Reading an antibody interface, mutation by mutation

The target is a phosphopantetheine-binding protein from the Bacillus cereus group, possibly a single domain of it. The binder is an antibody Fv.

Target sequence: SSVAGVVEYEAPRNTVEEKLVSIWQDILDIENIGIQHNFFEIGGHSLKATTMVSRIHKELMVEIPLGQIFQAPTIKGIGEFINSTKESVYASIKKVKEQDYYPLSSAQRRLYILN

Starting design: VH: EVQLVQSGAEVKKPGSSVKVSCKASGGSIRRLSINWVRQAPGQGLEWMGGIIPIYGKTNYAQKFQGRVTITADESTSTAYMELSSLRSEDTAVYFCARLDSRFGSALDIWGQGTMVTVSS VL: QSVLTQPPSASGTPGLRVTISCSGSSSLEPDFQVNWYQHLPGTAPKLLIHSNNKRPSGVPDRFSGSKSGTSASLAISGLQSEDEADYYCAARDYSLDATVFGGGTKLTVL

This is the structural model for those sequences.
Amino acid sequence: SSVAGVVEYEAPRNTVEEKLVSIWQDILDIENIGIQHNFFEIGGHSLKATTMVSRIHKELMVEIPLGQIFQAPTIKGIGEFINSTKESVYASIKKVKEQDYYPLSSAQRRLYILN
Amino acid sequence: EVQLVQSGAEVKKPGSSVKVSCKASGGSIRRLSINWVRQAPGQGLEWMGGIIPIYGKTNYAQKFQGRVTITADESTSTAYMELSSLRSEDTAVYFCARLDSRFGSALDIWGQGTMVTVSS
Amino acid sequence: QSVLTQPPSASGTPGLRVTISCSGSSSLEPDFQVNWYQHLPGTAPKLLIHSNNKRPSGVPDRFSGSKSGTSASLAISGLQSEDEADYYCAARDYSLDATVFGGGTKLTVL
Repeated sequence: SSVAGVVEYEAPRNTVEEKLVSIWQDILDIENIGIQHNFFEIGGHSLKATTMVSRIHKELMVEIPLGQIFQAPTIKGIGEFINSTKESVYASIKKVKEQDYYPLSSAQRRLYILN
Repeated sequence: EVQLVQSGAEVKKPGSSVKVSCKASGGSIRRLSINWVRQAPGQGLEWMGGIIPIYGKTNYAQKFQGRVTITADESTSTAYMELSSLRSEDTAVYFCARLDSRFGSALDIWGQGTMVTVSS
Repeated sequence: QSVLTQPPSASGTPGLRVTISCSGSSSLEPDFQVNWYQHLPGTAPKLLIHSNNKRPSGVPDRFSGSKSGTSASLAISGLQSEDEADYYCAARDYSLDATVFGGGTKLTVL
């Protein structure tokens, strides 16, 4: 193609990735960032990565260690970390609630927060 | 600030093609996501497709697949939408718009619209 | 196929509050983001609300958006005669990489 050598564009696949694109575009002042673009290759650096971690905590309610950004410096990688963190927290809460209800009542399974 | 200016109204015969232009002023279209939306008389807004020129990435609504071609010329900062095999139901106002992921992937800047009338 | 459903019409009294609903089909991601457009016939659509509840610069604060689950709402307080227009909700269908519009709501100010 006429764009040989350019990082292949991938559109955001879910709302978390879309919000990450928005955060990156604000920080980097670049439009239409793909989920496989490397933060440090398109103008990112350590100070901006710190800003990104702060924005993710504020807007997505997830605390990401700065080291995770360096290990997975793409929206795809960061988004997968965010989603796995949310799933782990949810599963832990659900497991505790199921134990609370099982010994008390089968009829109380409607308090079981599964949908 | 980017503004999108479209080509003028067109009258076309059934079976022909139309090519509508959308020129960005105040900036380059290179990294923009330029999308096309139409509205036929008495109908709602309908997304047709879009392009991100720097990547050469196009995507089309299934309804228009095979009839619509969206292209861009970075040197003139102009995007184009060509609709072939025109039918009377293709009579509509055609808009280009910028899709901006900073705004929840909303269409935040719109061209003024181009009326295309398909009649014998 | 992803669908956004709006009532075809709504009406309100000047100075009061009106709401316009928008419901997403199950094929959309549950936490999809809703955008709202105002469309006066003969003009280009105008972005009113993005990301469920955020106003772009220049949009009066009497316009507000909200979303709970797959149901979204546009509210207009202090209704004015110039608010008489068609209103569209929209969302991104990530699987198709496509924009989906609701059918539109014609708002009449009485």

Numbering runs sequentially along each chain, not by an antibody scheme. The site includes a helical stretch from target Thr15 to Asp26, flanked by loops carrying Tyr9, Pro12 to Asn14, and Ile30 to Asn32. Every structure, gain, loss and tie here is a computed estimate rather than a measurement. Each trial modifies the best design so far, called the working design.

1. In CDR-H3, heavy-chain Arg102 rests against target Gln25, and Gly104 grazes target Glu18. Would p.Arg102Lys + p.Gly104Gln be a predicted gain or loss for binding? Result: A large loss. The variant cannot be placed reliably on the target. Lysine keeps the charge but lacks arginine's flat tip, while glutamine adds bulk where there was none; either could be responsible.

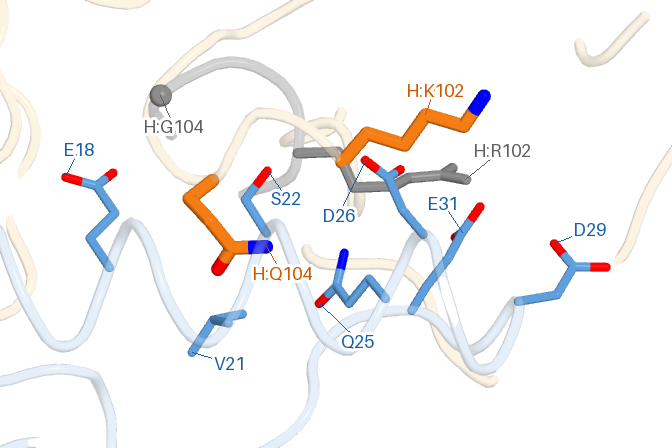
Heavy-chain p.Arg102Lys + p.Gly104Gln overlaid on the earlier pose near target Glu18 and Gln25, with old side chains gray, new ones orange and target residues blue. Here and below, any dashes link polar atoms that lie close in one sampled model; the text follows the consensus of the predictions, so the two can differ.

2. Heavy-chain Ile52, in CDR-H2, packs against target Tyr9 and Asn32. True or false: p.Ile52Leu is predicted to outperform the working design. Result: False, it would underperform badly. No dependable pose emerges. Leucine is the same size but branches farther from the backbone, so the fit probably depends on shape as well as hydrophobicity.

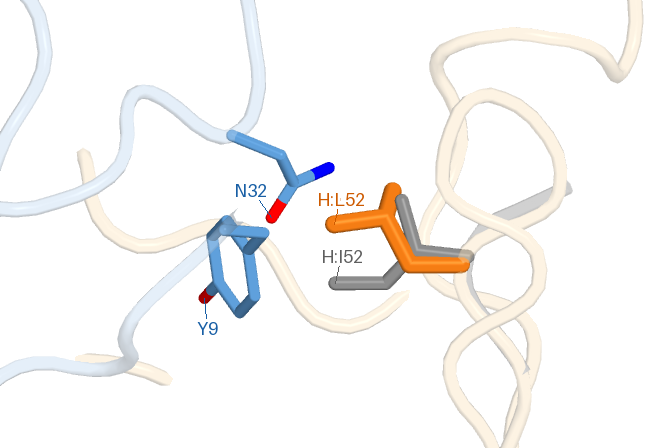
Heavy-chain p.Ile52Leu overlaid on the earlier pose, beside target Tyr9 and Asn32.

3. Heavy-chain Arg102 still leans on target Gln25. Is predicted binding preserved, improved or reduced following p.Arg102Phe? Result: Sharply reduced. The modelled complex becomes uncertain. Phenylalanine offers a flat face but no charge or hydrogen bonding, which may suit this polar stretch of helix poorly.

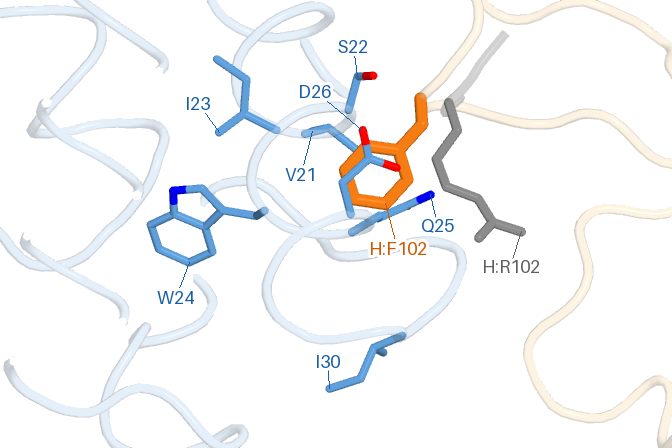
Heavy-chain p.Arg102Phe overlaid on the earlier pose, near target Ser22, Gln25 and Asp26.

4. Heavy-chain Ser101, in CDR-H3, hydrogen-bonds to target Gln25. Is predicted binding impaired by p.Ser101Thr? Result: No, it's preserved. Threonine keeps that bond and adds packing against target Val21. Its extra methyl seems to fit without offering a clear advantage, so serine stays.

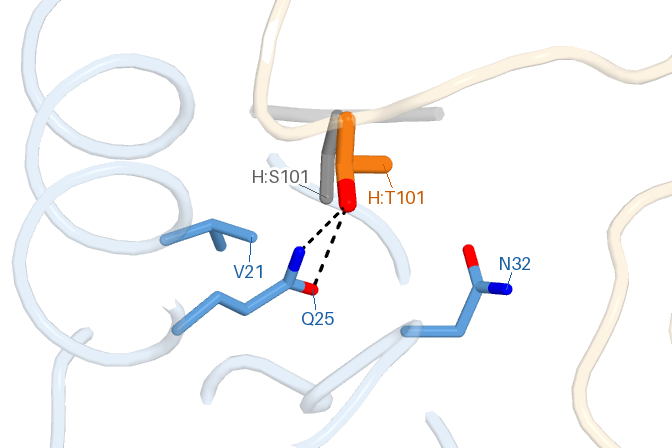
Heavy-chain p.Ser101Thr with target Val21, Gln25 and Asn32.

5. Consider again heavy-chain Arg102, which lies against target Gln25. Is p.Arg102Gln predicted to be a stronger binder than the working design? Result: No, far weaker. Its placement is unreliable. Glutamine is polar, but shorter and neutral. With phenylalanine also failing, arginine's reach and charge may matter near acidic target Asp26.

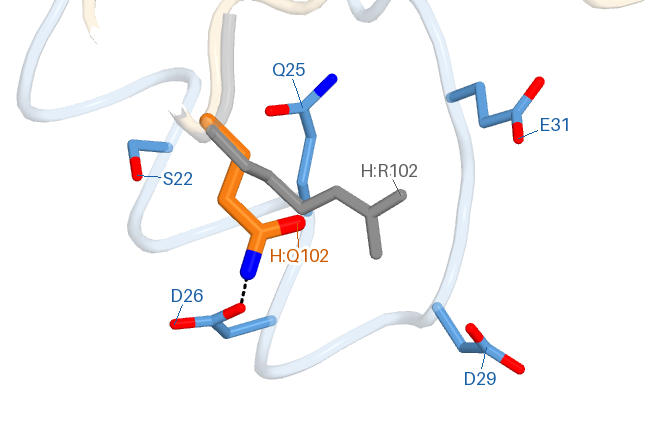
Heavy-chain p.Arg102Gln with target Gln25, Asp26, Asp29 and Glu31.

6. Light-chain Tyr94, in CDR-L3, packs against target Arg13, Asn14, Thr15 and Glu18, and hydrogen-bonds to Glu18. Would you kindly say whether p.Tyr94Arg is predicted to bind more tightly or more loosely? Result: Much more loosely. No trustworthy pose is found. Arginine could in principle pair with Glu18, but it probably cannot replace the ring's broad packing.

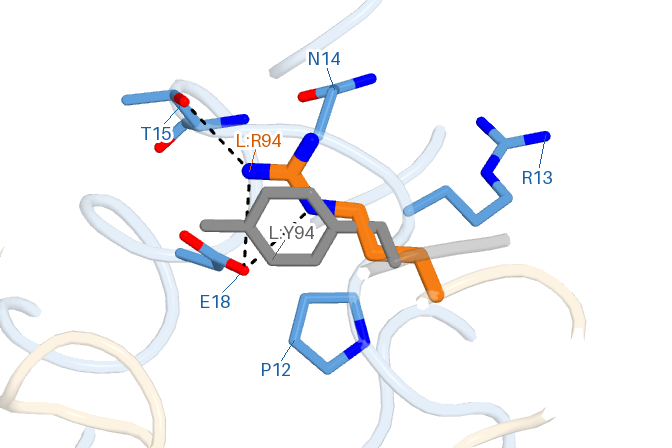
Light-chain p.Tyr94Arg with target Pro12 to Thr15 and Glu18.

7. Light-chain Tyr94 covers the same patch, with its hydroxyl bonded to target Glu18. Would p.Tyr94Phe be a predicted gain or loss? Result: A gain, and it joins the working design. Phenylalanine keeps the packing and extends it to target Pro12. The hydroxyl's bond disappears, as does a backbone bond from heavy-chain Ser105 to Glu18. The ring appears to matter more, and may settle better without its hydroxyl.

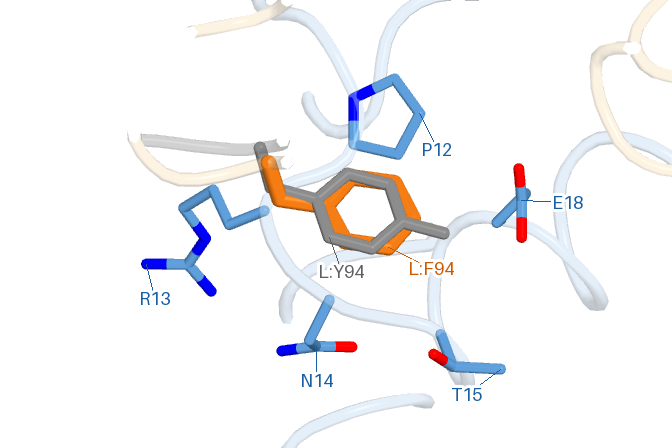
Light-chain p.Tyr94Phe with target Pro12 to Thr15 and Glu18.

8. Light-chain Phe94 now lies across target Pro12 to Thr15 and Glu18. True or false: p.Phe94Leu is predicted to outperform the working design. Result: False, it would fall far behind. The pose is no longer dependable. Leucine is hydrophobic but smaller and not flat, which suggests that this patch needs an aromatic face.

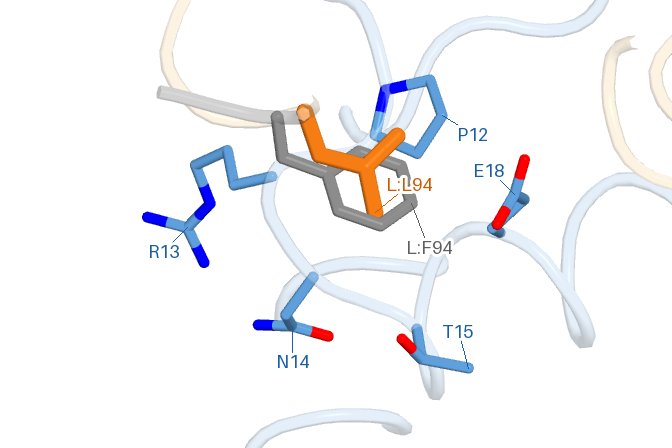
Light-chain p.Phe94Leu with target Pro12 to Thr15 and Glu18.

9. Heavy-chain Tyr55, in CDR-H2, packs against target Tyr9 and His37 and hydrogen-bonds to the Asn32 backbone. Light-chain Phe94 covers target Pro12 to Thr15 and Glu18. Is predicted binding preserved, improved or reduced following heavy-chain p.Tyr55Leu + light-chain p.Phe94Lys? Result: Greatly reduced. No reliable complex emerges. Losing the ring at 94 might suffice, given trials 6 and 8, so the effect at 55 remains unknown.

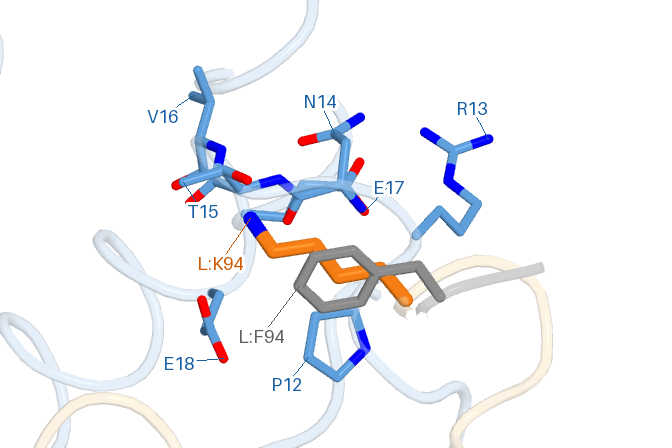
Light-chain p.Phe94Lys overlaid on the earlier pose, near target Pro12 to Glu18.

10. Heavy-chain Gly104 makes only glancing contact with target Glu18. Is predicted binding impaired by p.Gly104Lys? Result: Yes, severely. Despite the prospect of a salt bridge, the variant has no convincing placement. The loop may need glycine's flexibility or lack room for a long side chain, which would also fit trial 1.

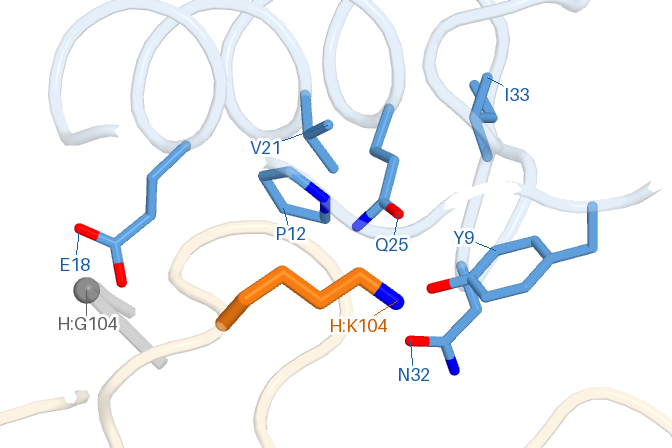
Heavy-chain p.Gly104Lys overlaid on the earlier pose, near target Glu18, Val21 and Gln25.

11. Heavy-chain Ser101 retains its hydrogen bond to target Gln25. Is p.Ser101Pro predicted to be a stronger binder than the working design? Result: No, much weaker. The pose becomes doubtful. Proline removes both the hydroxyl and the backbone NH and restricts the loop, changes that the tolerated threonine avoids.

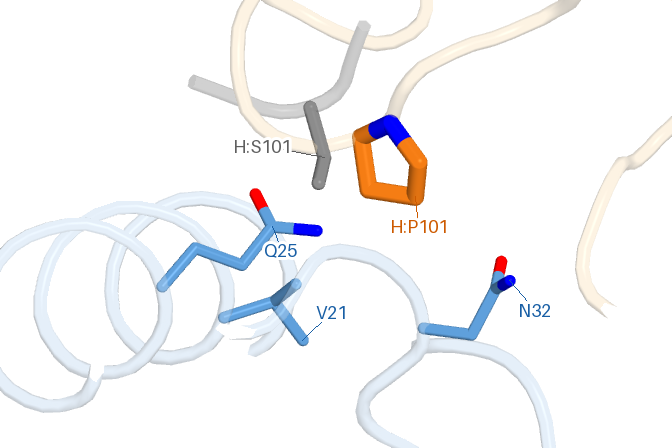
Heavy-chain p.Ser101Pro with target Val21, Gln25 and Asn32.

12. Heavy-chain Leu99, in CDR-H3, only brushes target Asn32. Could you tell me whether p.Leu99His is predicted to bind more tightly or more loosely? Result: More tightly, so the working design adopts it. Histidine also just brushes Asn32. A backbone bond to target Ser22 shifts from heavy-chain Arg102 to Ser101. Heavy-chain Ser105 loses its bond to target Glu18, and light-chain Asp31 its backbone bond to target Thr15. The loop may be resettling, but these contacts do not explain the gain.

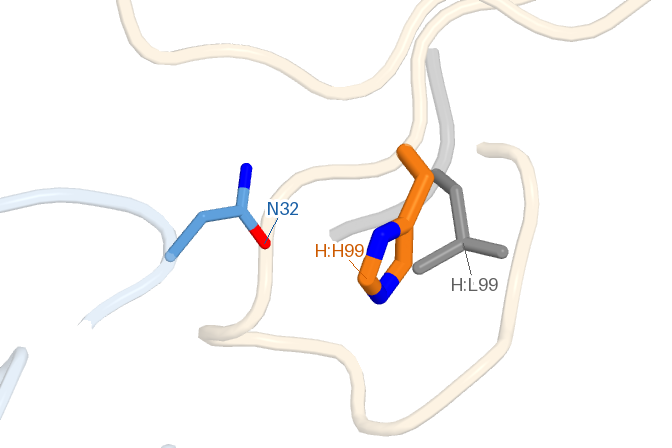
Heavy-chain p.Leu99His beside target Asn32.

13. Light-chain Gln33, in CDR-L1, now hydrogen-bonds to target Glu18 and packs against Lys19. Would p.Gln33Arg be a predicted gain or loss? Result: A large loss. The variant cannot be positioned with confidence. Arginine might attract Glu18, but it is longer and would bring positive charge near Lys19; neutral glutamine plausibly suits both neighbors.

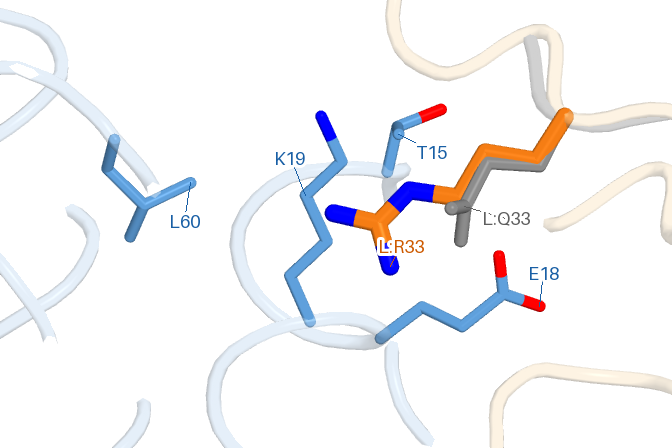
Light-chain p.Gln33Arg overlaid on the earlier pose, near target Thr15, Glu18 and Lys19.

14. Heavy-chain Ser101 now bonds to target Ser22 and Gln25 through its backbone, and to Gln25 through its hydroxyl. True or false: p.Ser101Ile is predicted to outperform the working design. Result: False, it would do far worse. Isoleucine packs against target Glu18, Val21 and Ser22, but those hydrogen bonds vanish, along with one from heavy-chain Asp100 to Gln25. Since threonine is also branched, the likely trouble is extra bulk and lost polarity.

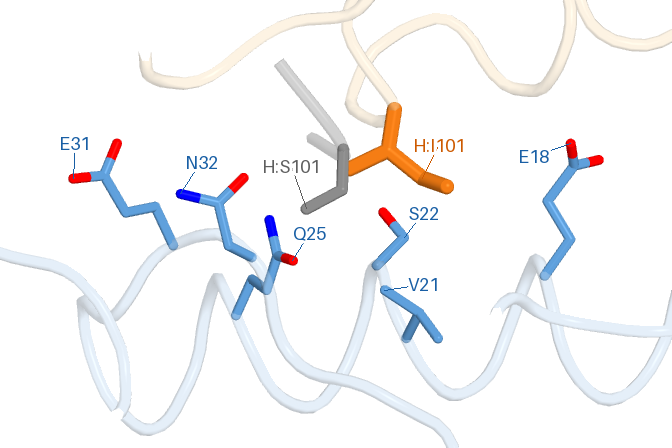
Heavy-chain p.Ser101Ile with target Glu18, Val21, Ser22 and Gln25.

15. Heavy-chain Asp100, in CDR-H3, hydrogen-bonds to target Gln25 but sits near the like-charged Glu31. Is predicted binding preserved, improved or reduced following p.Asp100Glu? Result: Preserved, and aspartate stays. Glutamate remains close to Glu31. Side-chain bonds from heavy-chain positions 100 and 101 to Gln25 go, while Arg102 bonds to the Gln25 backbone and light-chain Glu29 gains packing on target Thr15. These exchanges may cancel, leaving the repulsion unresolved.

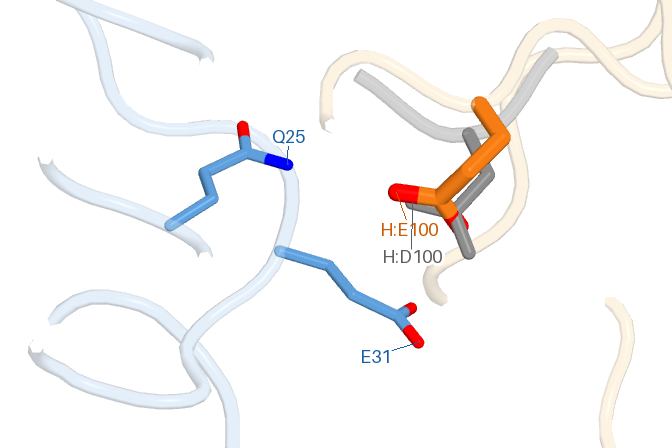
Heavy-chain p.Asp100Glu with target Gln25 and Glu31.

16. Heavy-chain Leu32, in CDR-H1, skims target Glu31 and Asn32, while heavy-chain Asp100 bonds to target Gln25 and lies near Glu31. Is predicted binding impaired by p.Leu32Tyr + p.Asp100Tyr? Result: Not at all; it's enhanced, and both are kept. Tyr32 packs against Glu31, while Tyr100 only grazes Gln25 and Glu31. Heavy-chain Ser101 trades its side-chain bond to Gln25 for backbone and side-chain bonds to Glu31, and Arg102 forms a salt bridge with target Asp26. New packing and relief of repulsion may both help, but neither mutation is tested alone.

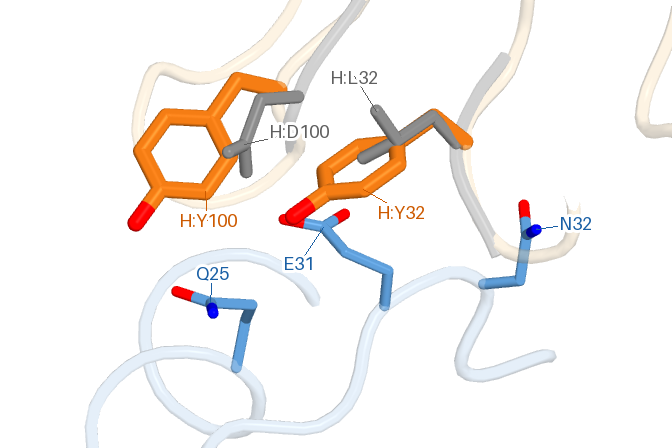
Heavy-chain p.Leu32Tyr + p.Asp100Tyr with target Gln25, Glu31 and Asn32.

The best design carries heavy-chain p.Leu32Tyr + p.Leu99His + p.Asp100Tyr and light-chain p.Tyr94Phe. Its predicted binding is far better than the starting design's, and its interface is modelled with confidence.

Final design: VH: EVQLVQSGAEVKKPGSSVKVSCKASGGSIRRYSINWVRQAPGQGLEWMGGIIPIYGKTNYAQKFQGRVTITADESTSTAYMELSSLRSEDTAVYFCARHYSRFGSALDIWGQGTMVTVSS VL: QSVLTQPPSASGTPGLRVTISCSGSSSLEPDFQVNWYQHLPGTAPKLLIHSNNKRPSGVPDRFSGSKSGTSASLAISGLQSEDEADYYCAARDFSLDATVFGGGTKLTVL

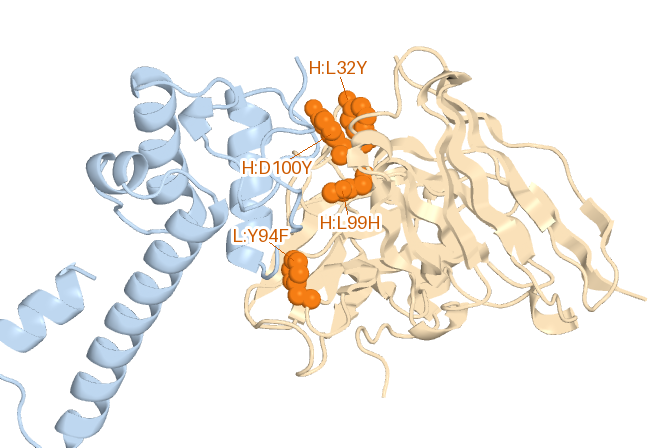
The final complex, with the target pale blue, the binder pale orange and side chains that differ from the start as orange spheres.

What does this target want? The predictions favor an aromatic ring at light-chain 94, preferably phenylalanine, across target Pro12 to Thr15 and Glu18, and glutamine at light-chain 33 beside Glu18 and Lys19. Along the helix, they favor a small hydroxyl side chain at heavy-chain 101, arginine at 102 reaching target Asp26, and glycine at 104, whose backbone bonds to target Ser22. Heavy-chain Ile52 suits target Tyr9 and Asn32, where Tyr55 also packs, though Tyr55 is never varied alone. Heavy-chain Arg31 and light-chain Glu29 and Asp31 make contacts but go untested.

Near the target's Glu31 and Asn32, the predictions favor histidine at heavy-chain 99, for unclear reasons, and tyrosines at heavy-chain 32 and 100 as a pair, leaving no acid at 100. They disfavor leucine at heavy-chain 52 or light-chain 94, and proline or hydrophobic bulk at heavy-chain 101. They also disfavor adding long positive side chains around target Glu18, where every such variant fares much worse.